The target is the UPF0215 protein DRO36_02285 from a Candidatus Bathyarchaeota archaeon, or possibly one domain of it. The binder is a nanobody, numbered sequentially rather than by an antibody scheme.

Target sequence: MWCCFCSSSRKIWVENLSFFRLHGVKREIRVVGIDDGNFFLRGVGKVNLVGVVFRGGEWVDGVLRTKIDVDGFDATKKIVKMVRESNHYGQIRVLMLTKICFGRSNIVDVEKVFRGVKRPVIVFMRKPLNMGRLKLRVKDTKNETEKLRVLENLKKEFLRIGKDFWMLLFGVERFDAEKILEITLKNTLPEPLRVARLVALSLNRLKT

Starting nanobody: EVQLVESGGGLVQAGGSLRLSCVASGITSSLENMAWYRQPPGNERDWVATIIDDIKVYADSVKGRFTVSRDNAKNTLYLQMNSLEPEDTATYYCWDIDNDIWGQGTLVTVSS

Computed backbone of the complex, before any changes:
């Protein structure tokens, strides 16, 4: 069937394709929610970025942490590293984010996250991204040109879900993303994102 | 008005144990989303442990030695501290994340 060692093509090739696309959704699906806790905009240095691995919407399997530079441009690589190096990587099926801007102006290239982690990514939002505000946010910050390029290259359509939610989807179809939302949403946020936000807030409250 | 009052601090020898309590008084606290911080003498407050619903997260320096827990019937958050080291000497604060309310702190001194 599948072999990671024996052939140059079959198992390795199919695994790469499978990790780029989600195929079916079970209630116990492993989802990691990633957030920085709505960091207060002051100071310099590093802030914690937290990933919380959920089994569906019910159980936490693990908590992942990394640090990113306030106003940096390292969040993309730090997310990829944190997830791929975790003990949960093999079981994680989907990443969830609430935004693409962390640590005040640390812009995430979500396409690079998707390709680097080799797992679908859902950006779950209450409002479509305001590209004008994001461009103002990165103005006069380190790596401004590179950050602007990421924003300009983002061509994905915002998908409206019900009246109050929007999603950007990478490697997952709308139908499956809606199922993941149904499994994980308790109130205004999917549980992996709600818990990640609160944990990150608890770690970042007094750090700048 | 919600108030948090920490207690259970004191002097203890290295290797010992201590259990801190954080009692919420007032009408609205659920203690669902809480954290413990500590402030060593002459230093800034530093994160110790977090409890979100039933999910517990610990700073690397205390993992395996400290346990956070909640007793909803008593409206009390606990921090069980085992295998205490002199570096654990600090004023310990509980924090209600939802309401952004801090207690006044309880001093823990670990002698060598």
């Amino acid at each position: 069937m599948w072999c990671c060692f024996c052939s140059s093509s079959r198992k390795i090739w199919v695994e790469n394709l499978s990790f780029f696309r989600l195929h079916g959704v079970k209630r116990e699906i492993r989802v990691v929610g990633i957030d920085d806790g709505n960091f207060f905009l002051r100071g310099v240095g590093k802030v914690n970025l937290v990933g919380v691995v959920f089994r569906g919407g019910e159980w936490v399997d693990g908590v992942l942490r990394t640090k990113i530079d306030v106003d940096g441009f390292d969040a993309t690589k730090k997310i990829v590293k944190m997830v791929r190096e975790s003990n949960h990587y093999g079981q994680i099926r989907v990443l969830m984010l609430t935004k693409i801007c962390f640590g005040r102006s640390n812009i995430v290239d979500v396409e690079k996250v998707f390709r680097g982690v080799k797992r679908p990514v859902i950006v779950f939002m209450r409002k479509p991204l305001n590209m004008g505000r994001l461009k103002l946010r990165v103005k006069d910050t380190k790596n401004e040109t590179e950050k602007l390029r990421v924003l300009e290259n983002l061509k994905k359509e915002f998908l409206r879900i019900g009246k109050d939610f929007w999603m950007l989807l990478f490697g997952v179809e709308r139908f499956d993303a809606e199922k993941i939302l149904e499994i994980t949403l308790k109130n205004t946020l999917p549980e992996p994102l709600r818990v990640a936000r609160l944990v990150a807030l608890s770690l970042n409250r007094l750090k700048t | 008005e919600v108030q948090l009052v920490e207690s259970g601090g004191g002097l203890v020898q290295a290797g010992g144990s201590l259990r801190l309590s954080c009692v919420a008084s007032g009408i609205t606290s659920s203690l669902e989303n809480m954290a413990w911080y500590r402030q060593p003498p002459g230093n800034e407050r530093d994160w110790v442990a977090t409890i979100i619903d039933d999910i517990k997260v610990y700073a690397d320096s205390v993992k395996g030695r400290f346990t956070v827990s909640r007793d909803n019937a008593k409206n009390t958050l606990y921090l069980q501290m085992n295998s205490l080291e002199p570096e654990d000497t600090a004023t310990y604060y509980c924090w209600d994340i939802d309401n952004d309310i801090w207690g006044q702190g309880t001093l823990v001194t670990v002698s060598s």

The site combines a helical stretch of the target (E191, R194, V195, L198, V199, L201, S202, L203, R205 and L206) with the strand residues V60, V63 and R65, mixing hydrophobic and charged side chains. All structures and effects here come from computational prediction, and none is measured. Each variant is built on and compared with the working design, the best one up to that point.

The first variant is N33S, in CDR1, where the asparagine only grazes target R194 and L198. There is reason to expect that it makes binding much weaker. The variant has no reliable pose, and such light contacts do not explain so large a loss. The asparagine may help shape the loop.

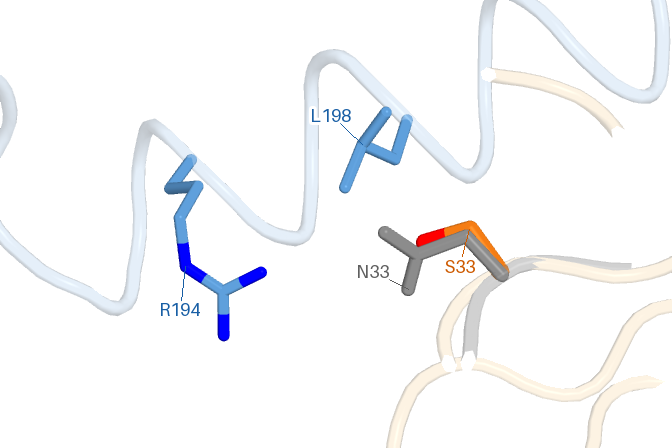
N33S overlaid on the working design's pose near target R194 and L198, with the old side chain gray, the new one orange and target residues blue. In every panel, a dashed line is a polar contact in that particular model; a bond that most other predictions lack is treated as absent in the text.

V57T and Y58Q come together in CDR2. The valine rests against target V63 and V199, while the tyrosine brushes target R65. Taken as a pair, they appear to disfavor predicted binding strongly, and the binder cannot be placed with confidence. Threonine may bring an unwelcome hydroxyl to a nonpolar patch, but losing the aromatic ring could matter as well.

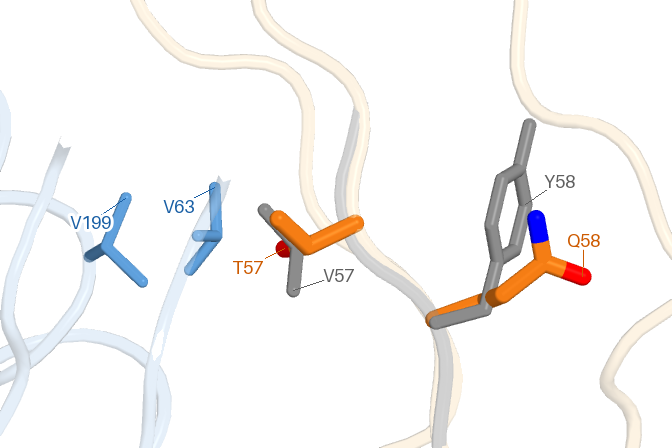
V57T and Y58Q overlaid on the working design's pose, with target V63 and V199.

D100K reverses the charge of a CDR3 residue that forms a salt bridge with target R205. With it in place, the target is predicted to be engaged about as well as before. The lysine finds no lasting partner. Binder R45 also loses its packing on target L206, binder W95 its packing on target S202, and binder D60 its salt bridge to target R65. These contacts seem dispensable, but the working design keeps D100.

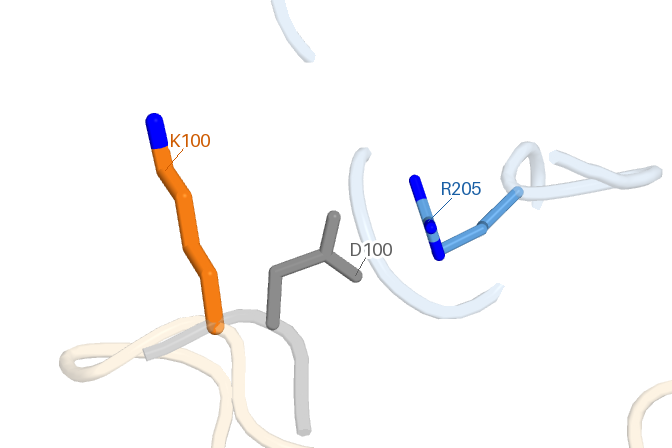
D100K beside target R205.

I52V shortens a CDR2 side chain that lies against target L198. Following this substitution, predicted binding is reduced and the pose becomes uncertain. Valine keeps the branched, nonpolar character with one carbon fewer, so the position probably needs the reach of isoleucine.

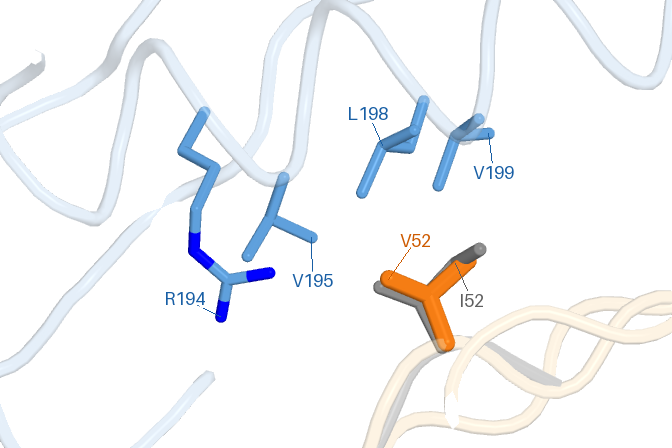
I52V overlaid on the working design's pose, facing target R194, V195, L198 and V199.

V57G removes the CDR2 side chain that meets target V63 and V199. Assuming the binder acquires it, the complex is expected to be far less stable. No dependable pose emerges. Glycine would leave the two target valines uncovered and make the backbone more flexible, and either could account for the loss.

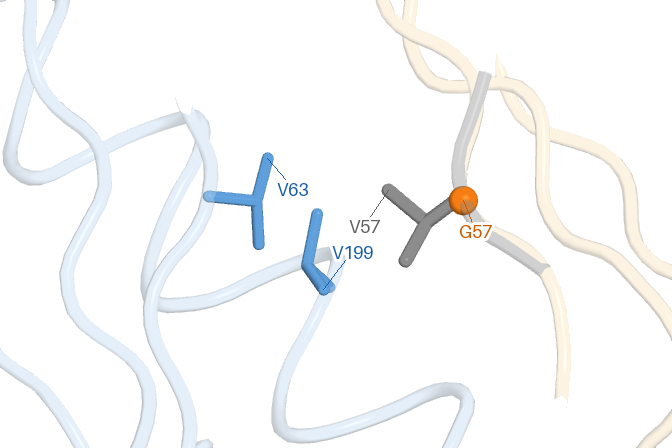
V57G overlaid on the working design's pose, opposite target V63 and V199.

The next variant combines D53Y and V57P in CDR2. The aspartate forms a salt bridge with target R194 while sitting near the like charge of target E191, and the valine contacts target V63 and V199. If both were made, modelled binding would probably be compromised. The binder's placement is unresolved. Tyrosine gives up the salt bridge and proline removes a backbone NH, but their effects cannot be separated.

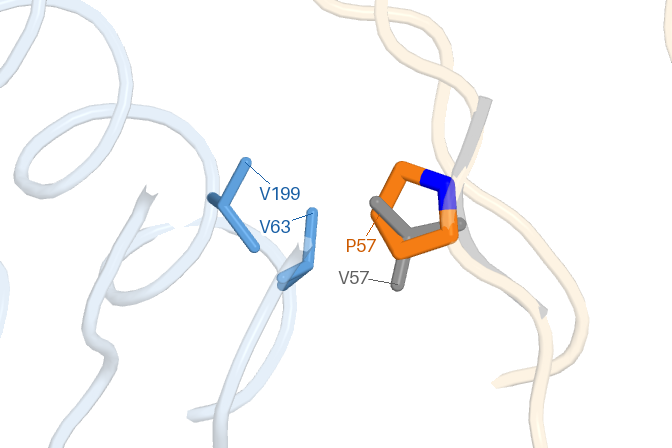
V57P overlaid on the working design's pose, near target V63 and V199.

I55K and Y58S also change CDR2. The isoleucine sits against target V60 and V195, and the tyrosine lightly touches target R65. There is reason to expect that the pair weakens binding greatly, and no trustworthy pose is found. A charge among nonpolar residues is a plausible cause, although the loss of Y58 may contribute.

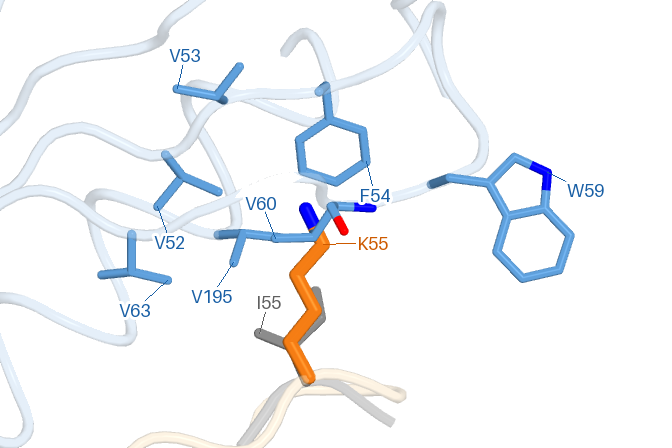
I55K overlaid on the working design's pose, with target F54, V60, V63 and V195.

I55L moves the branch point of that same isoleucine, the neighbor of target V60 and V195. Taken on its own, it appears to favor binding in the prediction. Leucine keeps target V60 and trades V195 for V63. Binder V57 loosens its hold on target V63, and binder I97 gains packing on target S202. Branching farther from the backbone probably fits the target's strand surface better. L55 enters the working design.

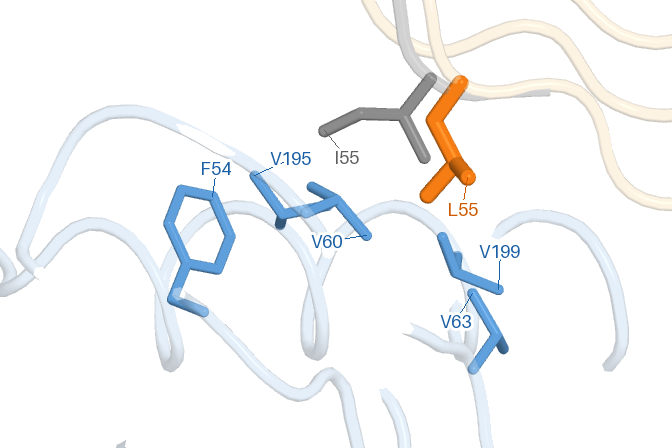
I55L among target F54, V60, V63, V195 and V199.

T50Q in CDR2 is paired with I97M in CDR3. The threonine both hydrogen bonds to and lies against target S202, while the isoleucine contacts target L201 and S202. With these in place, the target is expected to be engaged far worse, and the pose is no longer credible. Both new side chains are longer and more flexible and might disturb the fit around the serine, though neither can be singled out.

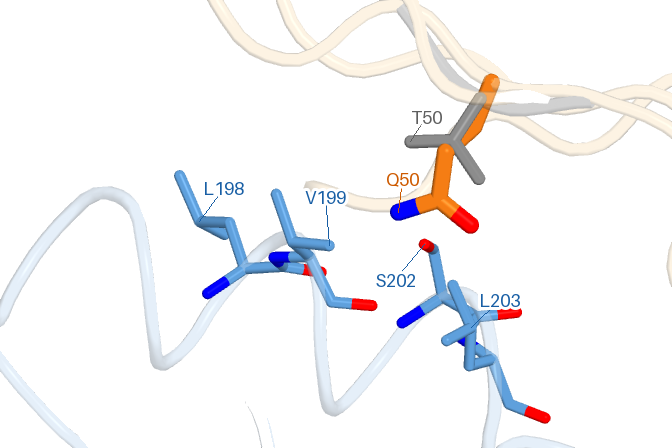
T50Q overlaid on the working design's pose, near target L198, V199, S202 and L203.

T50N changes only the threonine that hydrogen bonds to target S202. Following it, computed binding is sharply reduced, with no settled pose. Asparagine can form hydrogen bonds too, so polarity alone seems insufficient. Since glutamine also features in a poor variant, the site probably calls for threonine's compact arrangement of hydroxyl and methyl.

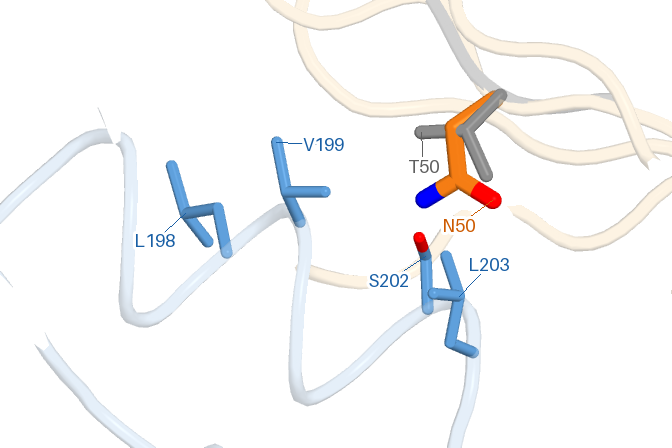
T50N overlaid on the working design's pose, with target L198, V199, S202 and L203.

L55V alters the CDR2 leucine that covers target V60 and V63. Assuming the binder acquires it, the modelled complex is much less stable, and its arrangement is uncertain. Valine is shorter than both leucine and isoleucine, which suggests that this position needs length as well as nonpolar character.

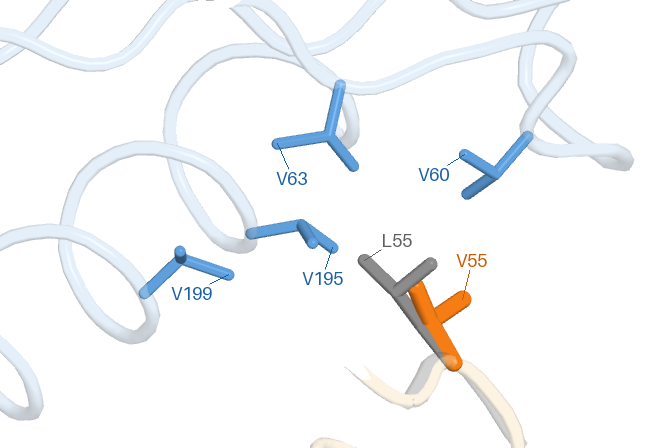
L55V overlaid on the working design's pose, facing target V60, V63, V195 and V199.

V57I adds a carbon to a CDR2 valine that now only skims target V63 and V199. If it were made, predicted binding would probably be improved. Isoleucine packs against target V63, while the salt bridge from binder D60 to target R65 disappears. The extra carbon likely fills space next to L55, consistent with the poor showing of variants carrying glycine, threonine or proline here. I57 is carried forward.

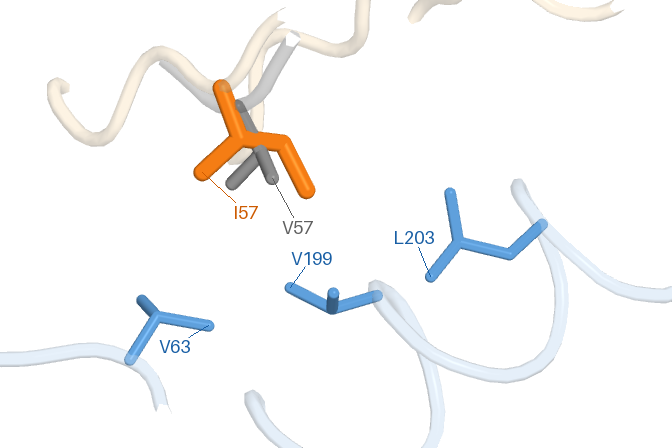
V57I beside target V63, V199 and L203.

D98F puts an aromatic ring in CDR3, where the aspartate has only a glancing contact with target L198. There is reason to expect that it makes binding neither stronger nor weaker. The phenylalanine makes no consistent contact, so a hydrophobic group here seems to have little to work with. The working design retains D98.

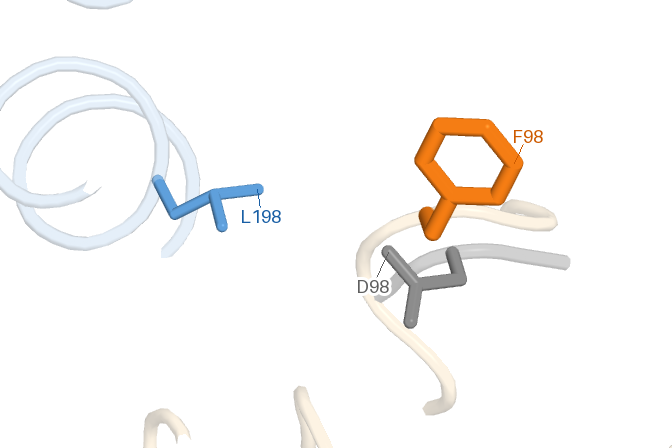
D98F near target L198.

E32N in CDR1 comes with W95F in CDR3. The glutamate has no regular contact with the target, whereas the tryptophan lies across target L201, S202 and R205. Taken together, they appear to favor predicted binding. N32 likewise stays clear of the target, F95 packs only on target R205, and binder I52 gains target V195. The smaller ring may let the binder settle better, but an indirect effect of N32 is also possible. Both join the working design.

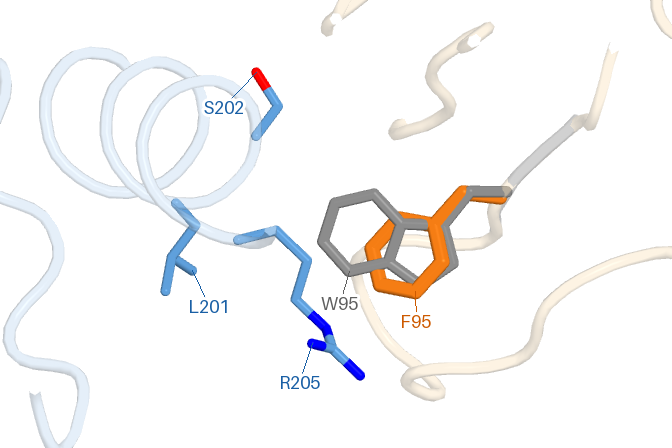
W95F with target L201, S202 and R205.

F95L replaces the CDR3 ring that rests on target R205 with an aliphatic side chain. With it in place, the target is predicted to be engaged less well. Leucine still meets R205, and that arginine gains a hydrogen bond from the backbone of binder I97 and packing from binder D100. Binder I52, however, loses target V195. A flat aromatic face may suit the arginine better, and the added contacts apparently do not compensate. F95 stays.

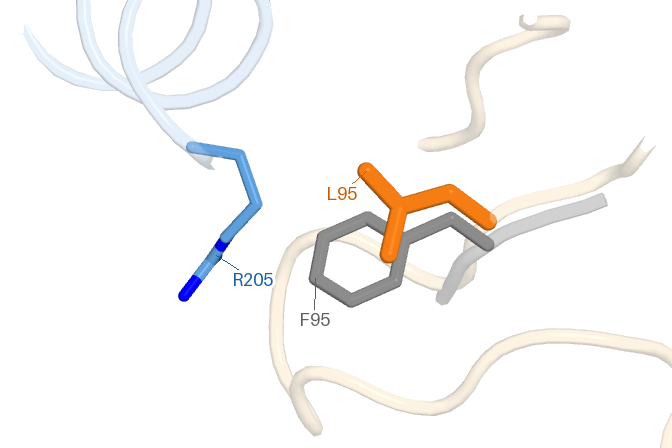
F95L against target R205.

I97Y enlarges the CDR3 residue that contacts target L201 and S202. Following it, modelled binding is greatly reduced. Yet tyrosine keeps both contacts, reaches target L198 and hydrogen bonds to S202, while binder W47 gains target S202 and binder I52 gains target V199. The contacts do not explain the loss, though the ring may be too bulky to sit comfortably against the helix.

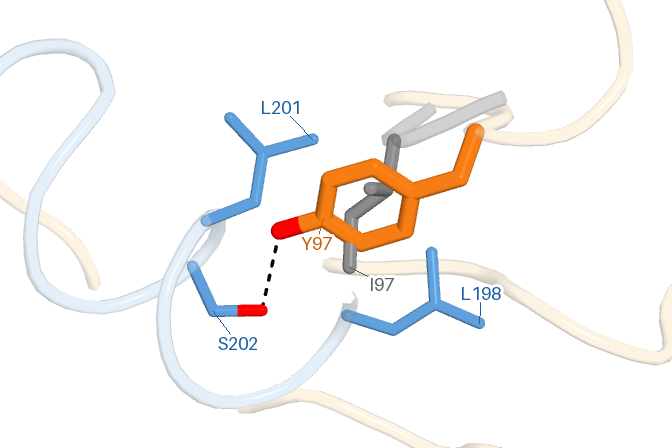
I97Y with target L198, L201 and S202.

L55H places a polar ring where the CDR2 leucine meets target V60 and V63. Assuming the binder acquires it, the complex is expected to be far less stable. Histidine packs against target F54, V60, E191 and V195 and hydrogen bonds to E191, but the pose shifts. Binder T50 loses both its hydrogen bond and its packing with target S202, and binder I57 loses the contact it has by now with target V199. The new interactions seem to come at the expense of the central fit, and L55 is retained.

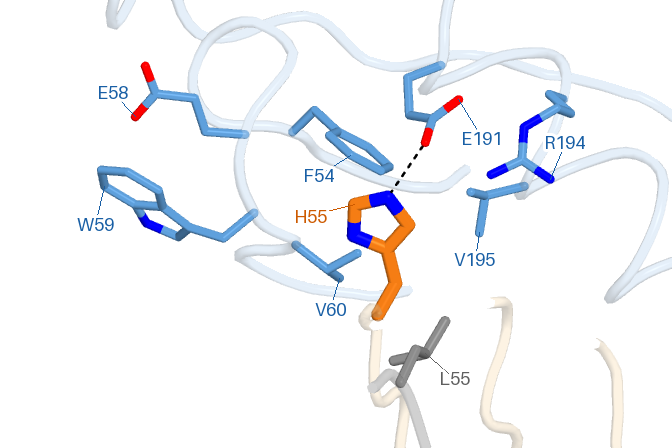
L55H with target F54, V60, E191 and V195.

The best design overall carries E32N, I55L, V57I and W95F. It has a confidently modelled interface and is predicted to bind far better than the starting nanobody.

Final nanobody: EVQLVESGGGLVQAGGSLRLSCVASGITSSLNNMAWYRQPPGNERDWVATIIDDLKIYADSVKGRFTVSRDNAKNTLYLQMNSLEPEDTATYYCFDIDNDIWGQGTLVTVSS

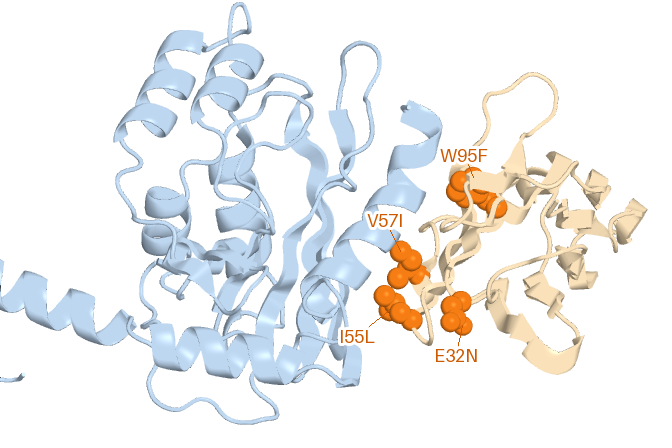
The whole final complex, with the target pale blue, the binder pale orange and the side chains that differ from the start as orange spheres.

Against this target, the predictions favor closely fitted aliphatic side chains in CDR2: I52 on target V195 and L198, L55 on target V60 and V63, and I57 near target V63 and V199. Around target S202 they favor binder T50, with its hydrogen bond, and binder I97, which also covers target L201. Against target R205 they prefer phenylalanine to leucine at binder position 95, although its advantage over tryptophan is seen only together with E32N. Binder N33 is worth keeping despite its faint contacts.

The framework supplies further contacts, none tested by substitution. Binder Y37 hydrogen bonds to the backbone of target S202 and joins binder R45 and W102 around target L206, while binder W47 rests on target L203. Salt bridges look less decisive, since those from binder D100 and D60 can be lost without a net predicted penalty. The one from binder D53 to target R194 remains but is never tested alone.

The predictions argue against shortening binder positions 52, 55 or 57, and against histidine at 55, asparagine at 50 and tyrosine at 97. Other polar side chains at 50, 55 and 57, and the loss of Y58, fare poorly only in paired substitutions and so call for caution. Throughout, the predictions favor side chains of fitting size and shape over those that merely add contacts.